# Substitutions in an antibody Fv against an Enterococcus faecalis Cro/CI regulator

The site on this Cro/CI family transcriptional regulator from Enterococcus faecalis posed a mixed chemical problem. Nonpolar helical side chains lay among charged groups, serines and loop backbone, so a binder had to cover greasy surface while replacing the hydrogen bonds that polar groups would otherwise make with water. All structures and binding effects described here were computed, not measured.

Target sequence: MESRLLFLRIKNNYTQSFVSNYIHCSQSAYSRYESGATMVPVDILVKLSLLYSTSVDYILCLTDNPECYTKLNCITISNRK

Starting Fv: VH: QVQLQESGPGLVKPSETLSLTCTVSGFSVSNTMNHWVRQAPGKGLEWLGVILGDGSPQYNTPFTSRLTISVDTSKNQFSLKLSSVTAADTAVYYCARTRNTALLHWGQGTLVTVSS VL: EIVLTQSPDFQSVTPKEKVTITCRASQSVNETLHWYQQKPDQSPKLLIKHASTLESGIPSRFSGSGSGTDFTLTINSLEAEDAATYYCQQGLNLPLTFGQGTKLEIK

Numbering is sequential along each chain and follows no antibody scheme. Binder residues are labelled VH or VL.

## VH T98Y

VH T98Y was predicted to be deleterious relative to the starting design. This CDR-H3 threonine had only grazed target E2, and with tyrosine the complex could not be modelled reliably. The ring may have been too bulky for the position.

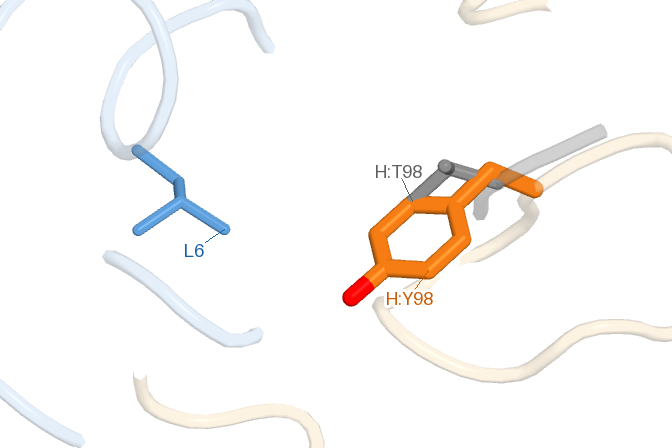
VH T98Y is shown near target L6, with the old side chain gray, the new one orange and target residues blue. In every panel, a dashed line is a polar contact in that particular model; the text follows the consensus of the predictions, so the two can differ.

## VH N31D

Predicted affinity fell sharply with VH N31D. The CDR-H1 asparagine had lightly touched target E2, R4, C61 and D64, and the mutant had no dependable placement. A new negative charge near two acidic target residues plausibly outweighed any attraction to the arginine.

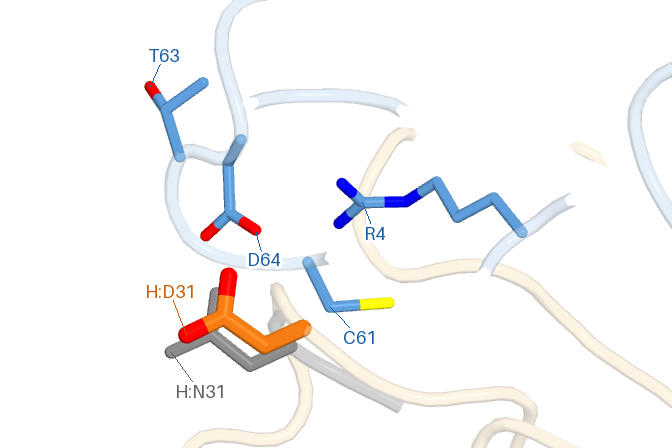
VH N31D is overlaid on the earlier pose beside target R4, C61, T63 and D64.

## VH Q58F

VH Q58F was expected to help, and this mutant became the current lead. Where the CDR-H2 glutamine had scarcely reached target I10, phenylalanine packed against it, probably a better match for a hydrocarbon side chain. Elsewhere, VH V50 gained contact with target F7 and VH D54 with target Y58, while VH N100 lost hydrogen bonds to the backbone of target S3 and S35.

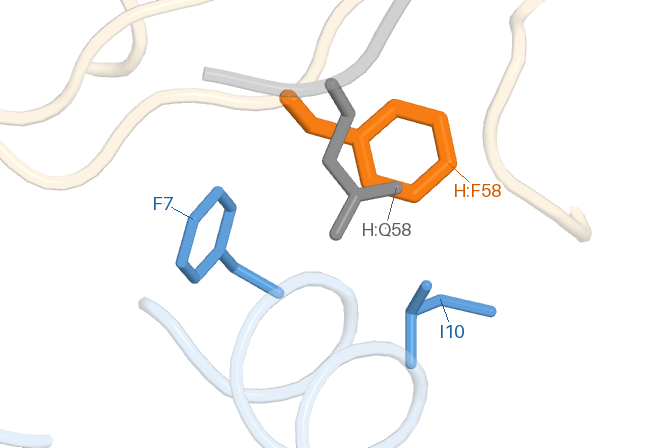
VH Q58F is shown with target F7 and I10.

## VH T98S

The VH T98S mutant was expected to be a much weaker binder than the current lead. Threonine had made only marginal contact with target E2, yet serine left the binding geometry uncertain. Since both a larger and a smaller residue fared poorly, threonine's branched shape may have supported CDR-H3.

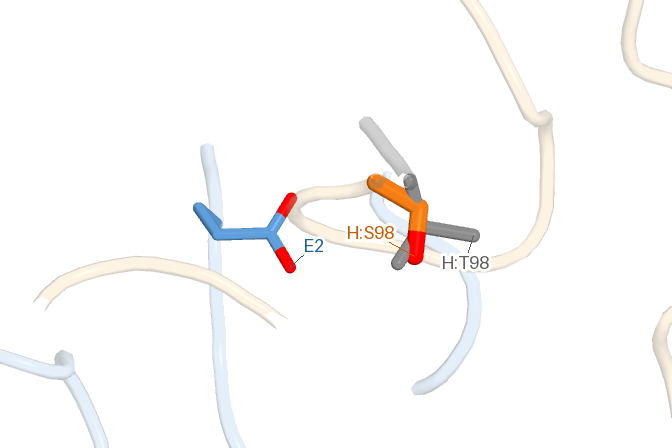
VH T98S is superimposed on the earlier pose near target E2.

## VH G53Y

VH G53Y was expected to hurt. The CDR-H2 glycine had skimmed target R4 and D64, whereas tyrosine lay against target R4 and F7, and the binder shifted. VH D54 gained packing with target F7 and K11 and a salt bridge to the latter, but VH S30 lost hydrogen bonds to target R4 and D64, and VH V50 left target F7. Making room for the ring apparently cost more than it returned.

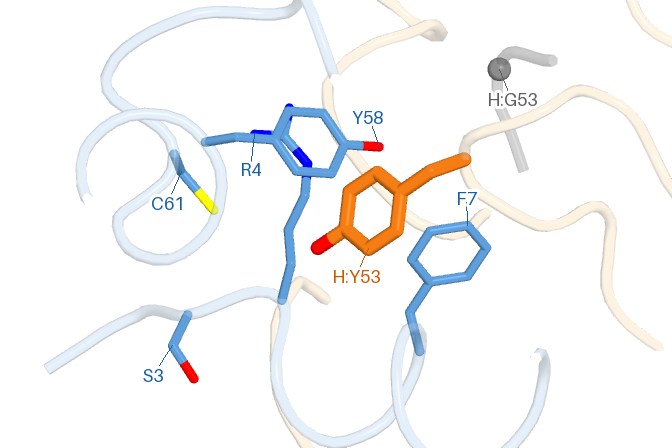
VH G53Y is shown with target S3, R4, F7, Y58 and C61, the old binder overlaid on the new pose.

## VL N93H

VL N93H was predicted to be strongly deleterious. In CDR-L3, asparagine had hydrogen-bonded to target R9 and rested against target I10. No reliable complex emerged with histidine, whose larger ring may have been unable to reproduce the amide's hydrogen-bond geometry.

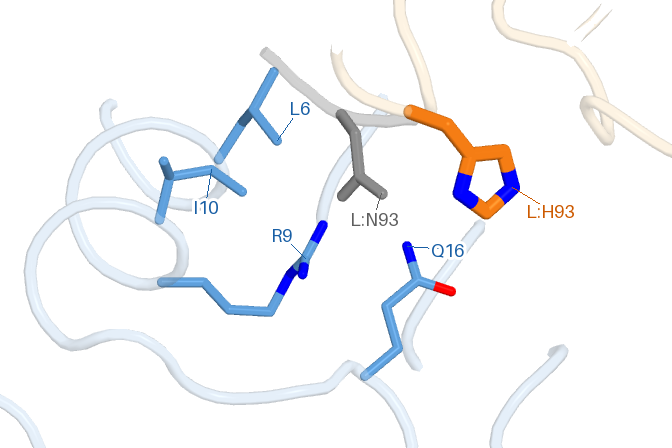
VL N93H appears among target L6, R9, I10 and Q16.

## VH L52D

VH L52D was predicted to be roughly neutral and was not kept. Aspartate preserved this CDR-H2 leucine's packing against target R4 and F7 and added a salt bridge to the arginine. VH M33 also reached target F7, but VH D54 lost packing with target Y58 and D64. Those losses, and the cost of stripping water from a carboxylate, may have cancelled the new attraction.

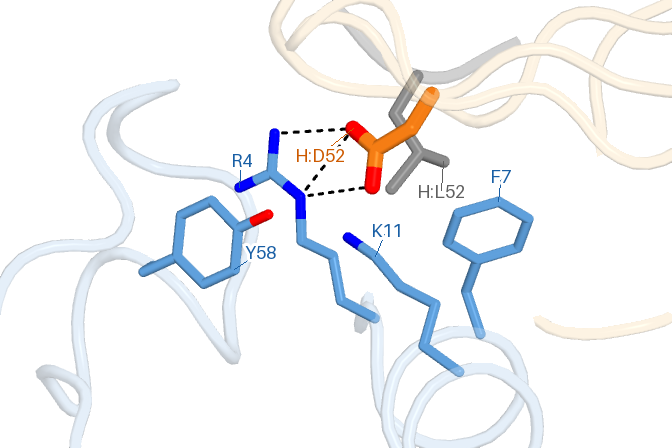
VH L52D is drawn with target R4, F7, K11 and Y58.

## VL L94R

With VL L94R, predicted affinity fell steeply. The CDR-L3 leucine had nestled against target L6 and I10, and the mutant could not be placed with confidence. Arginine's long, charged side chain was probably ill suited to that nonpolar patch.

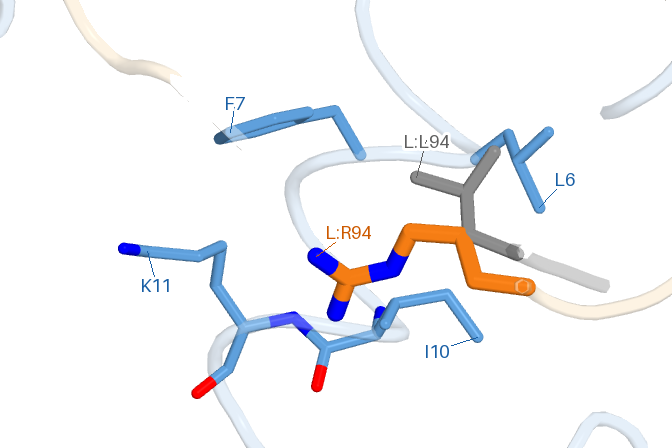
VL L94R is overlaid on the earlier pose with target L6, F7, I10 and K11.

## VH G53K

VH G53K was expected to hurt badly. Glycine had sat at the fringe of target R4 and D64, and lysine gave no trustworthy arrangement. Repulsion from the arginine was possible, but the tyrosine result suggested a shared cause: the position had little room, or relied on glycine's backbone freedom.

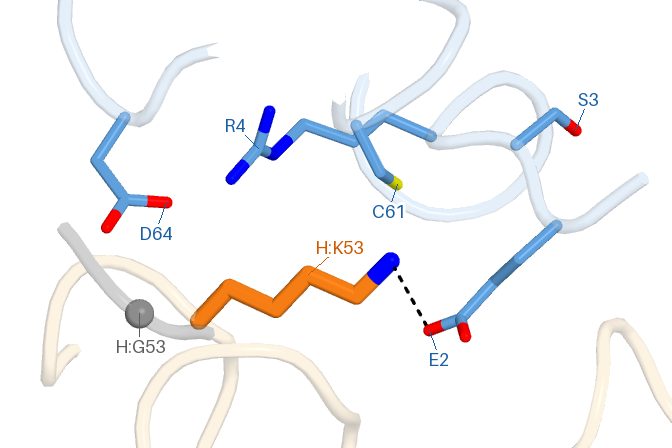
VH G53K is shown near target E2, S3, R4, C61 and D64.

## VH G53D, VH D54E and VL L94M

Together, VH G53D, VH D54E and VL L94M were predicted to be highly deleterious. Besides replacing the glycine, they lengthened VH D54, which had hydrogen-bonded to target Y58 and packed against it and target D64, and altered the leucine covering target L6 and I10. The resulting model was uncertain, and no single substitution could be blamed.

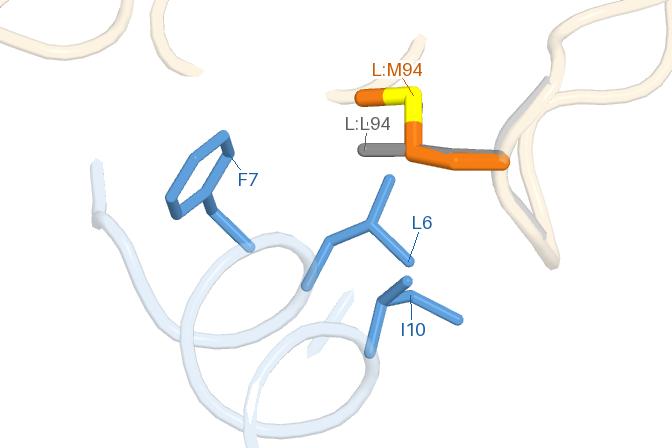
VL L94M is superimposed on the earlier pose beside target L6, F7 and I10.

## VH T101S

VH T101S was expected to give a far weaker binder. This CDR-H3 threonine had leaned on target S35, and the mutant lacked a convincing bound orientation. Serine keeps the hydroxyl, so the missing methyl group probably mattered for packing or loop shape.

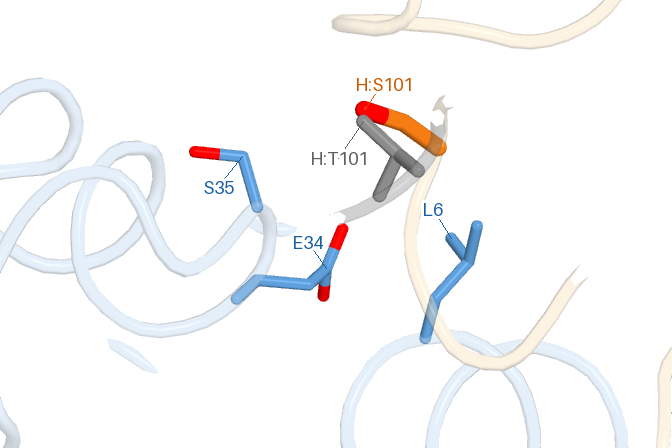
VH T101S appears with target L6, E34 and S35.

## VH S56E

Predicted affinity fell with VH S56E. Glutamate retained the CDR-H2 serine's contact with target F7 and formed a salt bridge with target K11. However, the VH S30 backbone lost its hydrogen bond to target R4, and VL E31 lost its salt bridge to target R32. The local gain seemed to be outweighed by disturbance elsewhere.

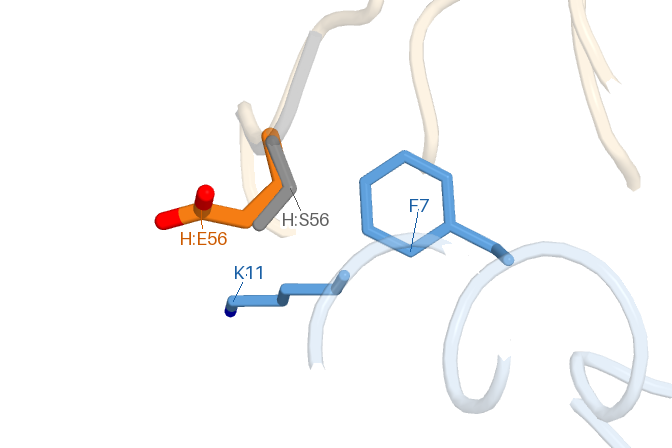
VH S56E is drawn beside target F7 and K11.

## VH A102K

VH A102K was predicted to be beneficial and joined VH Q58F in the current lead. The CDR-H3 alanine had made no persistent target contact, and lysine only brushed target S35. So light a contact did not explain the gain.

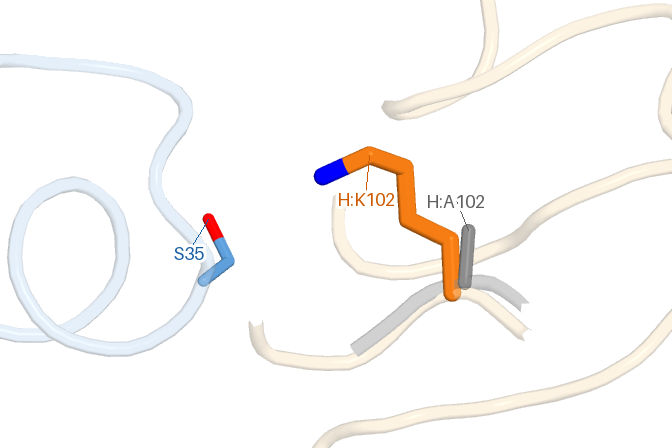
VH A102K is shown near target S35.

## VH T32Y, VH L52Q and VH T101L

Combining VH T32Y, VH L52Q and VH T101L was expected to hurt severely. In the current lead, VH T32 had grazed target E2 and C61, VH L52 had covered target R4 and F7, and VH T101 had met target S35. The mutant could not be positioned reliably. Extra bulk at either threonine, or lost nonpolar surface at the leucine, could have contributed.

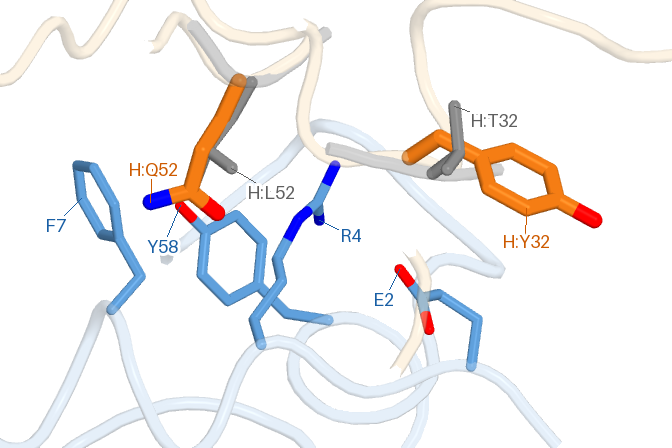
VH L52Q and VH T32Y are overlaid on the earlier pose with target E2, R4, F7 and Y58.

## VH D54S, VL N30K and VL H50E

Predicted affinity fell greatly with VH D54S, VL N30K and VL H50E. VH D54 had hydrogen-bonded to target Y58 and, through its backbone, to target D64. VL N30 in CDR-L1 had hydrogen-bonded to target Q16 and S31, while VL H50 in CDR-L2 had lain against target S35 and A37. No credible complex was obtained. Changing charge and shape at these sites probably spoiled their fit, although the effects could not be separated.

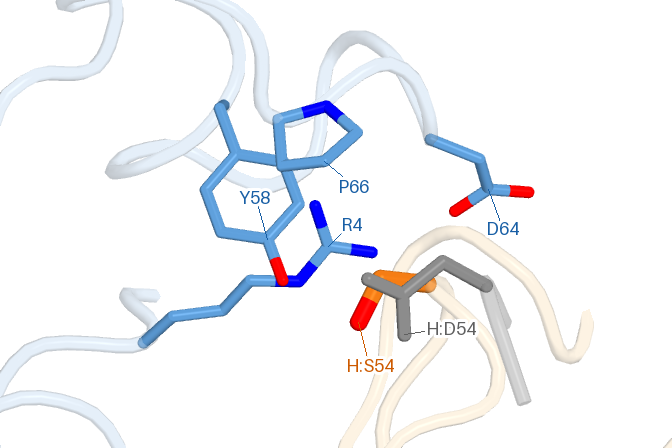
VH D54S is superimposed on the earlier pose near target R4, Y58, D64 and P66.

## VH T98S in the VH A102K background

Made in the current lead, VH T98S was again predicted to be strongly deleterious. Serine lost threonine's faint contact with target E2. VL T32 gained a hydrogen bond to target S31, but VH N31 lost one to the backbone of target C61, and VL L94 lost contact with target F7. These distant changes were consistent with a structural role for the threonine, without proving it.

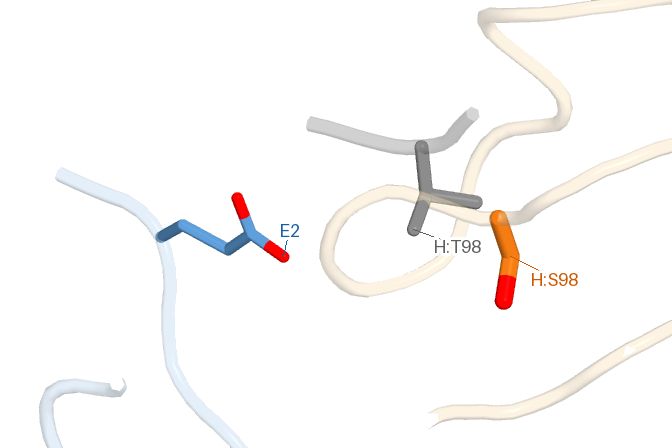
VH T98S is drawn with target E2.

## VH N34W, VH P57Q and VL L92A

Predicted affinity rose with VH N34W, VH P57Q and VL L92A, and all three were kept. Neither asparagine nor tryptophan at VH 34, in CDR-H1, contacted the target steadily. In CDR-H2, proline had skimmed target F7 and K11, and glutamine brushed only the former. VL A92 gave up leucine's packing against target Q16 but kept the backbone hydrogen bond to target R9.

Elsewhere, VH N31 gained packing against target T63 and backbone-mediated hydrogen bonds with target D64, while losing its bond to the backbone of target C61. VH S30 lost its hydrogen bonds to target R4 and D64. CDR-H1 may have settled into a better position, but no substitution could be credited alone.

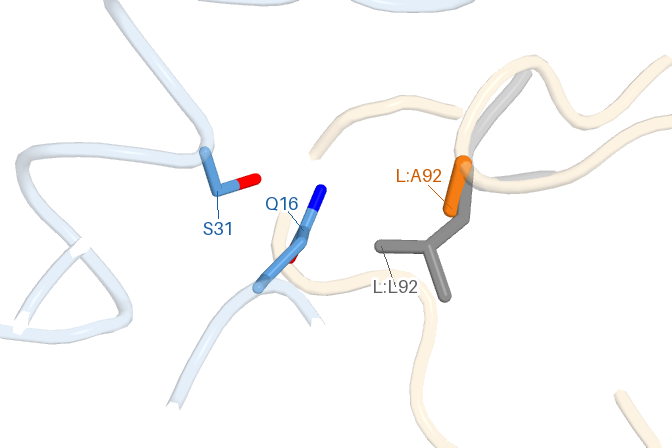
VL L92A is shown with target Q16 and S31.

## The final design

The best design carried VH N34W, VH P57Q, VH Q58F, VH A102K and VL L92A. It was expected to be a much stronger binder than the starting Fv, and its interface was modelled with confidence.

Final Fv: VH: QVQLQESGPGLVKPSETLSLTCTVSGFSVSNTMWHWVRQAPGKGLEWLGVILGDGSQFYNTPFTSRLTISVDTSKNQFSLKLSSVTAADTAVYYCARTRNTKLLHWGQGTLVTVSS VL: EIVLTQSPDFQSVTPKEKVTITCRASQSVNETLHWYQQKPDQSPKLLIKHASTLESGIPSRFSGSGSGTDFTLTINSLEAEDAATYYCQQGANLPLTFGQGTKLEIK

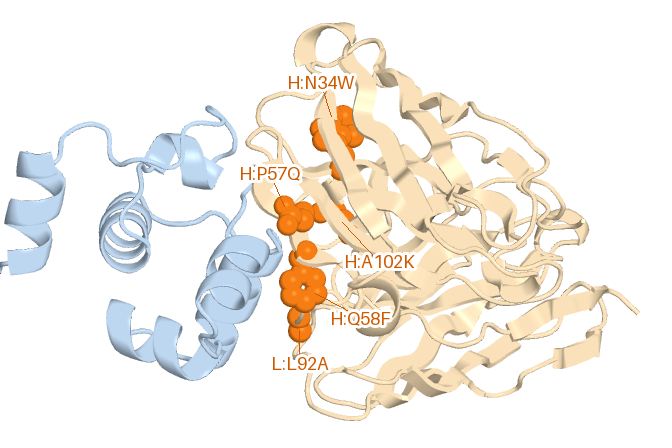
The whole final complex is shown with the target pale blue, the binder pale orange and side chains that differ from the start as orange spheres.

## What this target wanted from a binder

The predictions favored nonpolar cover for target L6 and I10, supplied by aromatic VH F58 and aliphatic VL L94. VH L52 and the small VH S56 met target F7, although aspartate was tolerated at VH 52, where it could pair with target R4.

Around this patch, the favored interface was largely polar. VH R97 formed a salt bridge with target E2, which also hydrogen-bonded to VH T32. Short hydrogen-bonding residues matched other partners: VH N31 with target R4 and D64, VH D54 with target Y58, VH N100 with target S3, and VL N30 and VL T32 with target S31. The VL A92 backbone held target R9, while VH T101 and VL H50 packed around target S35.

The predictions also favored keeping glycine at VH 53, threonine at VH 98 and VH 101, and asparagine at VL 93. They argued against negative charge at VH 31 or VH 56 and against arginine at VL 94. Neither a new salt bridge nor a conservative substitution assured a predicted benefit, and residues with little target contact were often poor places for change.